The target is an anti-sigma factor antagonist from Chlamydiota, possibly a single domain of the full protein.

Target sequence: MTLNVKVEEKAEKTILHLEGRLDAISAPTLDQKLMDLMRQKRKKILLDFSQVDYLSSAGMRLLLSFTKQLKHQEGRLTSYAMNEEVLEIIRMAGFDRILNIFSNEEDAFKSSSD

Starting binder sequence: MTPDERRARRFIEELKRAAARLKAEGLSDLEVLNALFPRGMAFVDESKTRAAVEGFRDYVEDWLK

Every structure and every verdict on binding below comes from prediction, and none has been measured in an experiment.

## Trial 1: D45Y

D45Y, in helix 2 of the binder, ranks better than the starting design. Neither the aspartate nor the tyrosine makes a steady contact with the target, so the interface offers no direct explanation. The change removes a negative charge and adds an aromatic ring, which might affect the binder's own helix or its packing. The D45Y design becomes the current lead.

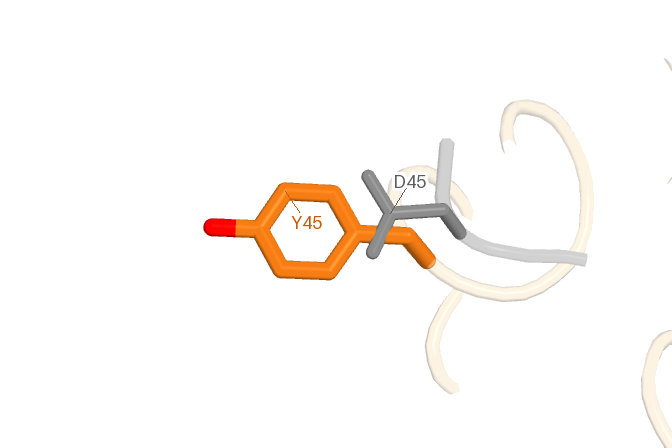
Close-up of D45Y, with no target residue near enough to draw; in the close-ups the old side chain is gray, the new one orange and the target's residues blue. Here and below, any dashes link polar atoms that lie close in one sampled model; the discussion ignores those that don't recur across predictions.

## Trial 2: R57T/E61M

Changing two residues of binder helix 3, R57T/E61M, is predicted to weaken binding greatly. In the current lead, binder R57 lies against target G94, F95 and R97, and binder E61 rests on target I98. With threonine and methionine in their places, the binder no longer settles into a reliable position on the target.

On paper the pair is reasonable, since threonine removes a positive charge close to target R97 and methionine offers I98 a hydrophobic partner. Threonine is also much shorter than arginine and less suited to a helix. This trial alone cannot tell which change is responsible, and neither is kept.

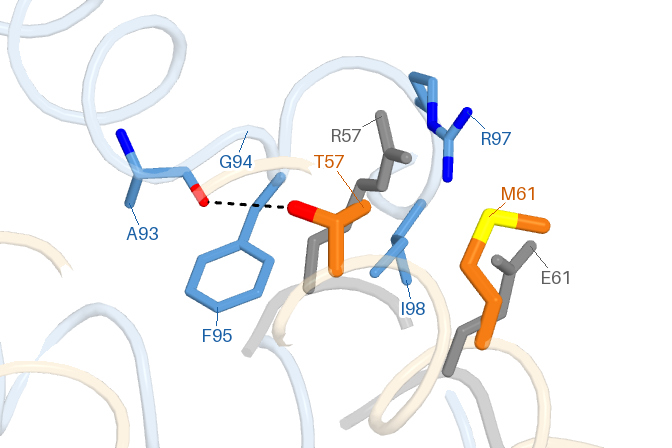
Close-up of R57T/E61M with target A93, G94, F95, R97 and I98.

## Trial 3: R57L

With R57L alone, predicted affinity is far lower. Again no dependable binding pose emerges, so replacing binder R57 is enough to lose it, even with binder E61 intact.

Leucine suits a helix and, like threonine, removes the like-charge pairing with target R97. What both replacements lack is arginine's long reach and polar tip. A plausible inference is that its contact along target G94, F95 and R97 is worth more than the repulsion costs. The current lead keeps R57.

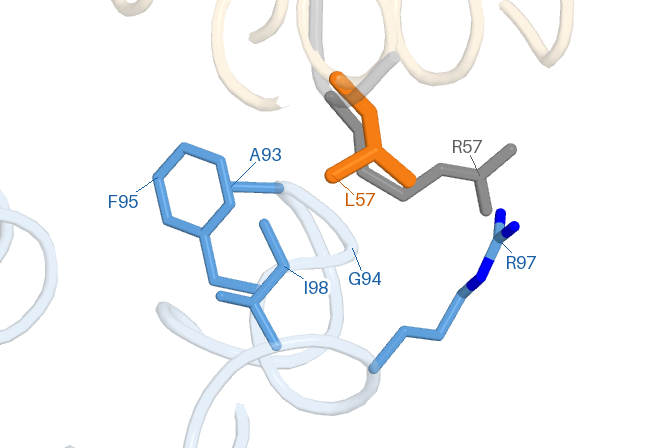
Close-up of R57L with target A93, G94, F95, R97 and I98.

## Trial 4: E61L

The design carrying E61L ranks worse than the current lead. The leucine touches target I98 just as the glutamate does, so the more hydrophobic side chain finds no new partner. One helical turn away, binder L64 loses its contact with target L64.

Glutamate can pack through its methylene groups while leaving its charge in the solvent, where it may also help offset the nearby arginines. That could suit this spot better than a wholly nonpolar residue does. Binder E61 stays.

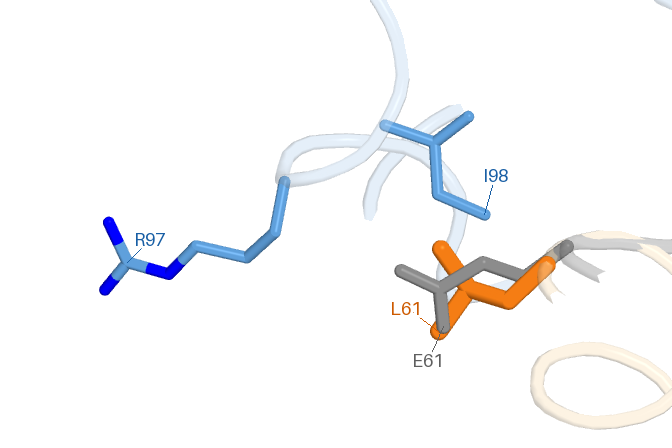
Close-up of E61L with target R97 and I98.

## Trial 5: L64Y

L64Y, near the end of binder helix 3, is predicted to destabilize the complex severely. The original leucine sits against target L64, K68 and I98, a surface formed by two aliphatic residues and the hydrocarbon stem of a lysine. With tyrosine, the binder cannot be placed on the target with confidence. The rigid ring may be too large for the space, or its hydroxyl may be unwelcome there. The change is dropped.

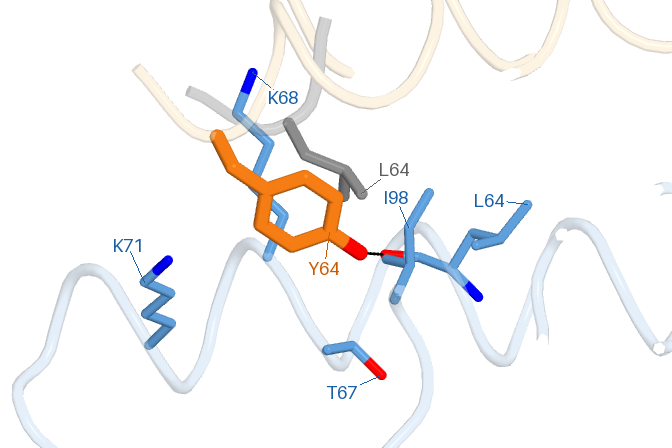
Close-up of binder L64Y with target L64, T67, K68, K71 and I98.

## Trial 6: L64F

L64F is predicted to bind far worse than the current lead. As with tyrosine, the leucine's packing against target L64, K68 and I98 gives way to an uncertain pose. Phenylalanine has no hydroxyl, so that group cannot be the whole problem. The size and flat shape of an aromatic ring are the likelier cause, and the binder retains its leucine.

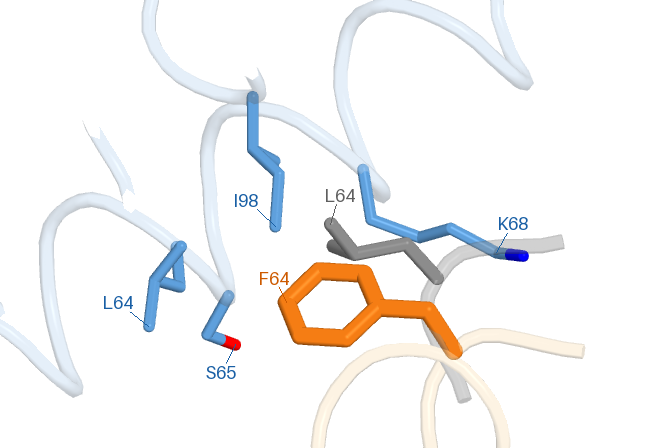
Close-up of binder L64F with target L64, S65, K68 and I98.

## Trial 7: R9A/S28T

Predicted affinity is higher with R9A/S28T. Binder position 9 is in helix 1 and position 28 is in a loop, and neither engages the target steadily before or after the change. The contacts therefore do not explain the gain. Alanine favors helices and threonine can restrict a loop, so an effect on the binder's own fold is possible, but this trial does not separate the two. Both join D45Y in the current lead.

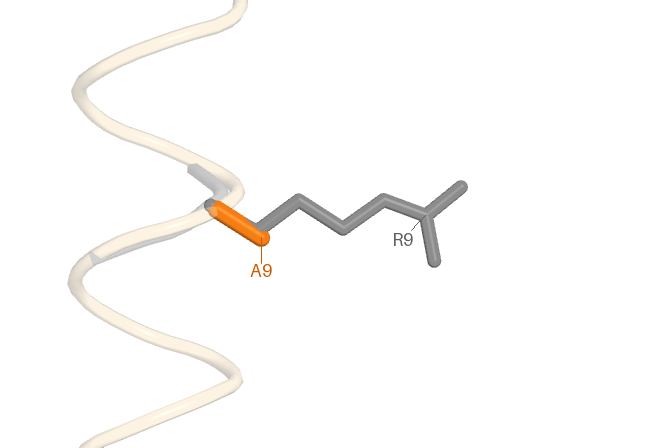
Close-up of R9A, with no target residue within drawing distance.

## Trial 8: L64I

L64I ranks far worse than the current lead. Locally little seems lost: the isoleucine still meets target L64, K68 and I98, and it adds a backbone hydrogen bond to target H72.

The losses are in binder helix 2. Binder L30 comes away from target S65 and Q69, and binder M41 from target S57, while binder L33 gains contact with target R61. This pattern suggests that isoleucine, which branches closer to the backbone than leucine, shifts the way the whole binder sits. An added hydrogen bond is no guarantee of a better design, and the change is not adopted.

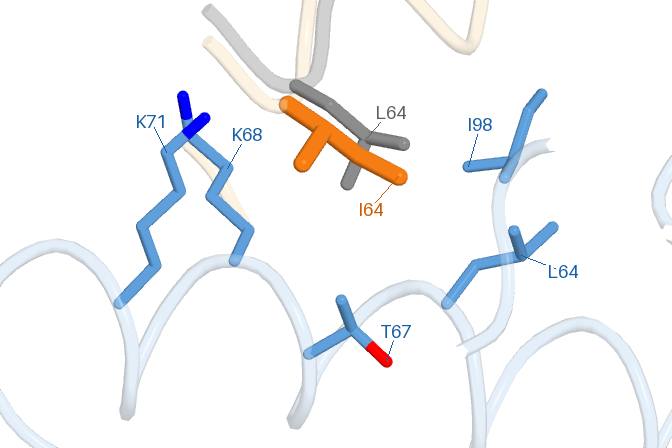
Close-up of binder L64I with target L64, T67, K68, K71 and I98.

## Trial 9: K16N

The helix 1 change K16N is predicted to weaken binding sharply. Neither lysine nor asparagine has a steady partner on the target, yet over in helix 3, binder V53 loses touch with target A93. That loss alone hardly accounts for so large a drop. Asparagine is a poor helix former, so it may unsettle helix 1 and, through it, the helices that face the target. The current lead keeps K16.

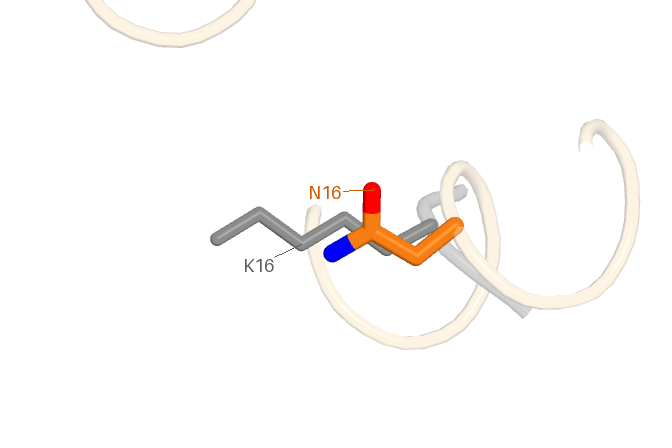
Close-up of K16N, with no target residue close enough to show.

## Trial 10: L33F

L33F, in binder helix 2, is predicted to stabilize the complex greatly. The leucine only grazes target R61, whereas the phenylalanine packs against both R61 and L64 of the target.

An aromatic ring can lie along an arginine side chain while presenting a hydrophobic surface to a neighboring leucine. The likely explanation is that it fills space the smaller residue leaves open. Compare binder position 64, where leucine is already well packed and the same substitution is heavily penalized. F33 is carried forward in the current lead.

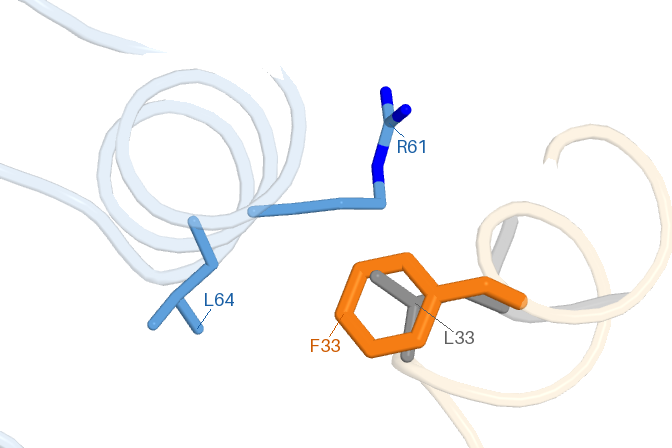
Close-up of L33F with target R61 and L64.

## Trial 11: F33V/L64Y

The pair F33V/L64Y is predicted to bind much worse. Before the change, binder F33 covers target R61 and L64, and binder L64 meets target L64, K68 and I98. Afterward, the prediction finds no convincing placement for the binder.

Valine is probably too short to replace the ring at position 33, but L64Y already loses the pose by itself in trial 5, so the effect of F33V cannot be read separately. Shrinking one residue evidently does not rescue the enlargement of the other. Both changes are discarded.

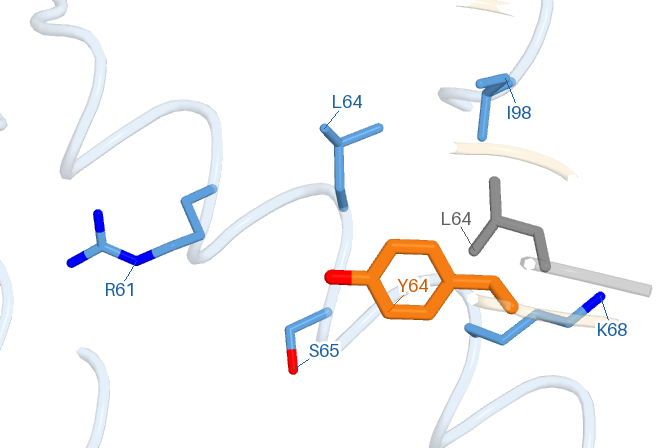
Close-up of the binder's L64Y change with target R61, L64, S65, K68 and I98.

## Trial 12: F37Y

F37Y leaves predicted affinity about the same. Binder F37, in helix 2, lies at the center of the interface against target S57, R61, L64 and F95. Tyrosine preserves this packing and adds hydrogen bonds to the side chain and backbone of target S57.

A hydroxyl must give up bonds to water to make bonds in an interface, and here the two may roughly cancel. The ring that both residues share appears to be the useful part. The current lead keeps F37.

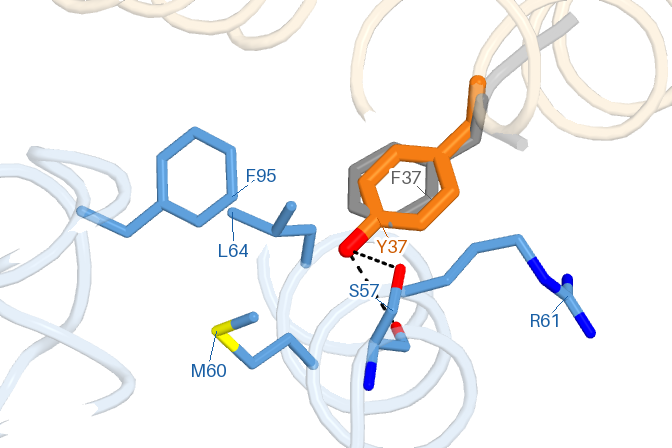
Close-up of F37Y with target S57, M60, R61, L64 and F95.

## Trial 13: V60I

With V60I in binder helix 3, the design ranks about level with the current lead. Valine contacts target L64 and F95, and the slightly longer isoleucine also reaches target I98. Elsewhere, binder F33 picks up target S65, but binder W63 loses that same residue and binder L64 loses target L64. The extra carbon seems to redistribute the packing without improving it, and binder V60 stays.

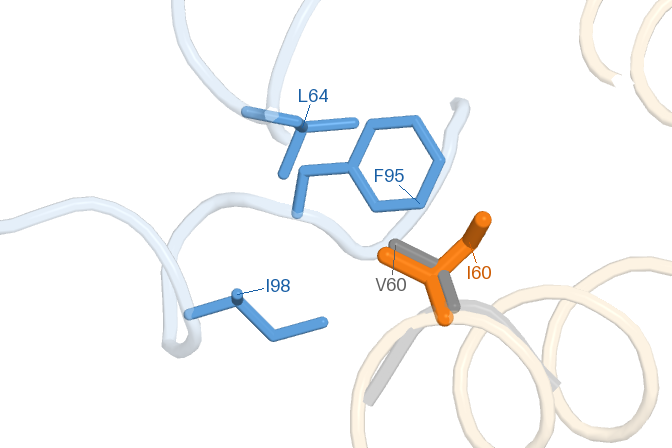
Close-up of V60I with target L64, F95 and I98.

## Trial 14: V53T

V53T is predicted neither to strengthen nor to weaken binding appreciably. Both residues, in binder helix 3, rest against target A93. Threonine has nearly the shape of valine, with a hydroxyl in place of a methyl group, so this contact probably needs only a small side chain and tolerates some polarity. The current lead retains V53.

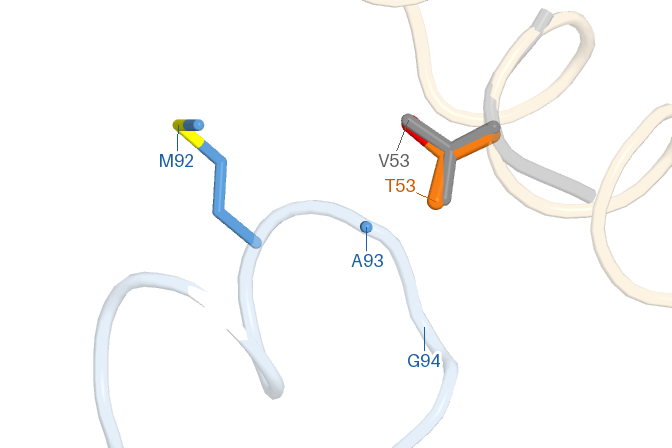
Close-up of V53T with target M92, A93 and G94.

## Trial 15: L64I

L64I, now made in a binder that carries F33, is predicted to strengthen binding. The isoleucine keeps the leucine's contacts with target L64 and K68 and gives up target I98, so its own contacts do not explain the gain.

The same change ranks far worse in trial 8, and the only difference between the two backgrounds is L33F. This time, no accompanying loss of helix 2 contacts is seen. Perhaps F33, which also touches target L64, holds that helix in place so that the isoleucine can be accommodated. A change that is rejected once can be worth retesting after its surroundings have changed. I64 enters the current lead.

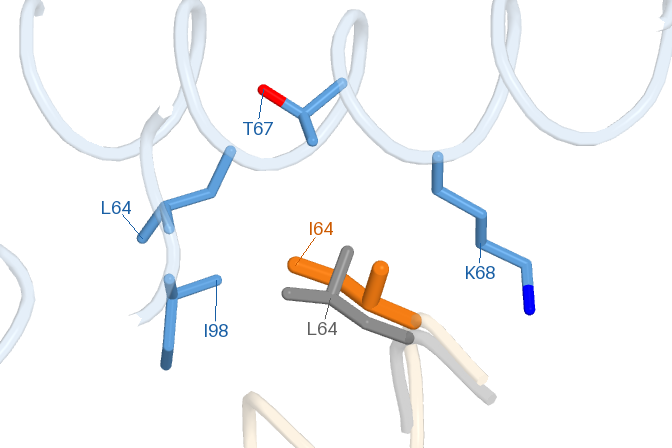
Close-up of binder L64I with target L64, T67, K68 and I98.

## Trial 16: T28S

Restoring the original loop residue with T28S makes no real difference to the ranking. Neither threonine nor serine contacts the target steadily. This hints that R9A supplies the gain in trial 7, although the binder has since changed and R9A is never tested alone. The current lead keeps T28.

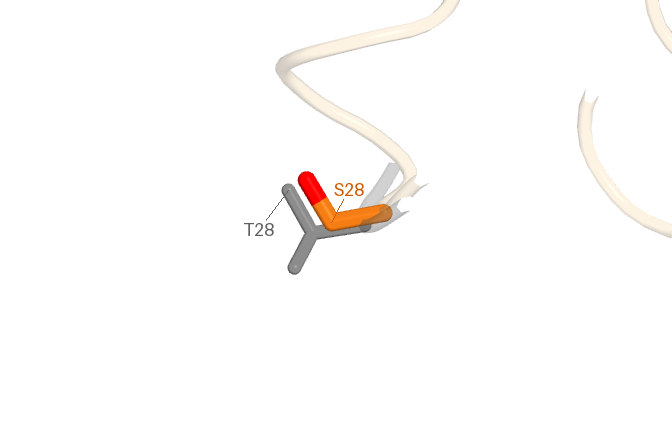
Close-up of T28S, with no target residue near enough to appear.

## The final design and what the target wants

The best design overall is the one from trial 15, carrying R9A/S28T/L33F/D45Y/L64I. It ranks far better than the starting binder, and its interface is predicted with confidence.

Final binder sequence: MTPDERRAARFIEELKRAAARLKAEGLTDLEVFNALFPRGMAFVYESKTRAAVEGFRDYVEDWIK

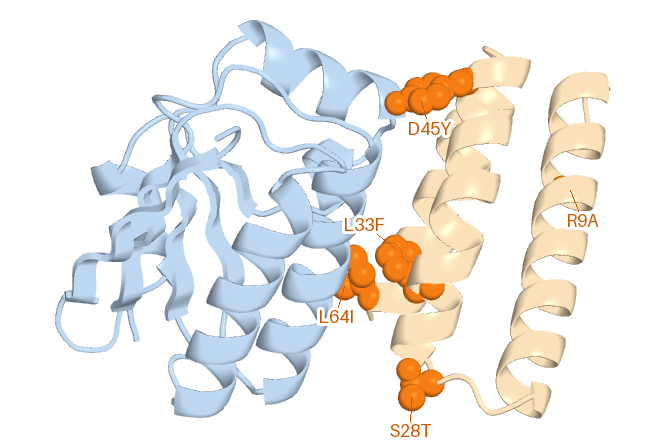
The whole final complex, with the target in pale blue, the binder in pale orange and the side chains that differ from the start as orange spheres.

The predictions favor a binder that covers the hydrophobic patch of target L64, F95 and I98 and packs along the neighboring R61 and K68. In binder helix 2, they favor phenylalanine at 33, against target R61 and L64, and an aromatic ring at 37, where phenylalanine and tyrosine do equally well. Binder M41 extends the packing to target S57 and F95, N34 lies against target R61, and D29 forms a salt bridge with target K68, though no trial varies these three.

In binder helix 3, the predictions favor a small residue at 53, valine or isoleucine at 60, and an aliphatic side chain at 64, with isoleucine preferred only alongside F33. Binder R57 and E61 are best left in place, even though the arginine sits near a like charge. Binder F56 and W63, also untested, pack against target F95 and target S65 and K68, respectively.

The changes to avoid, by these predictions, are aromatic rings at binder position 64, shorter uncharged residues at 57, leucine at 61 and asparagine at 16. Positions away from the target also count, as the modelled gains from D45Y and R9A/S28T show.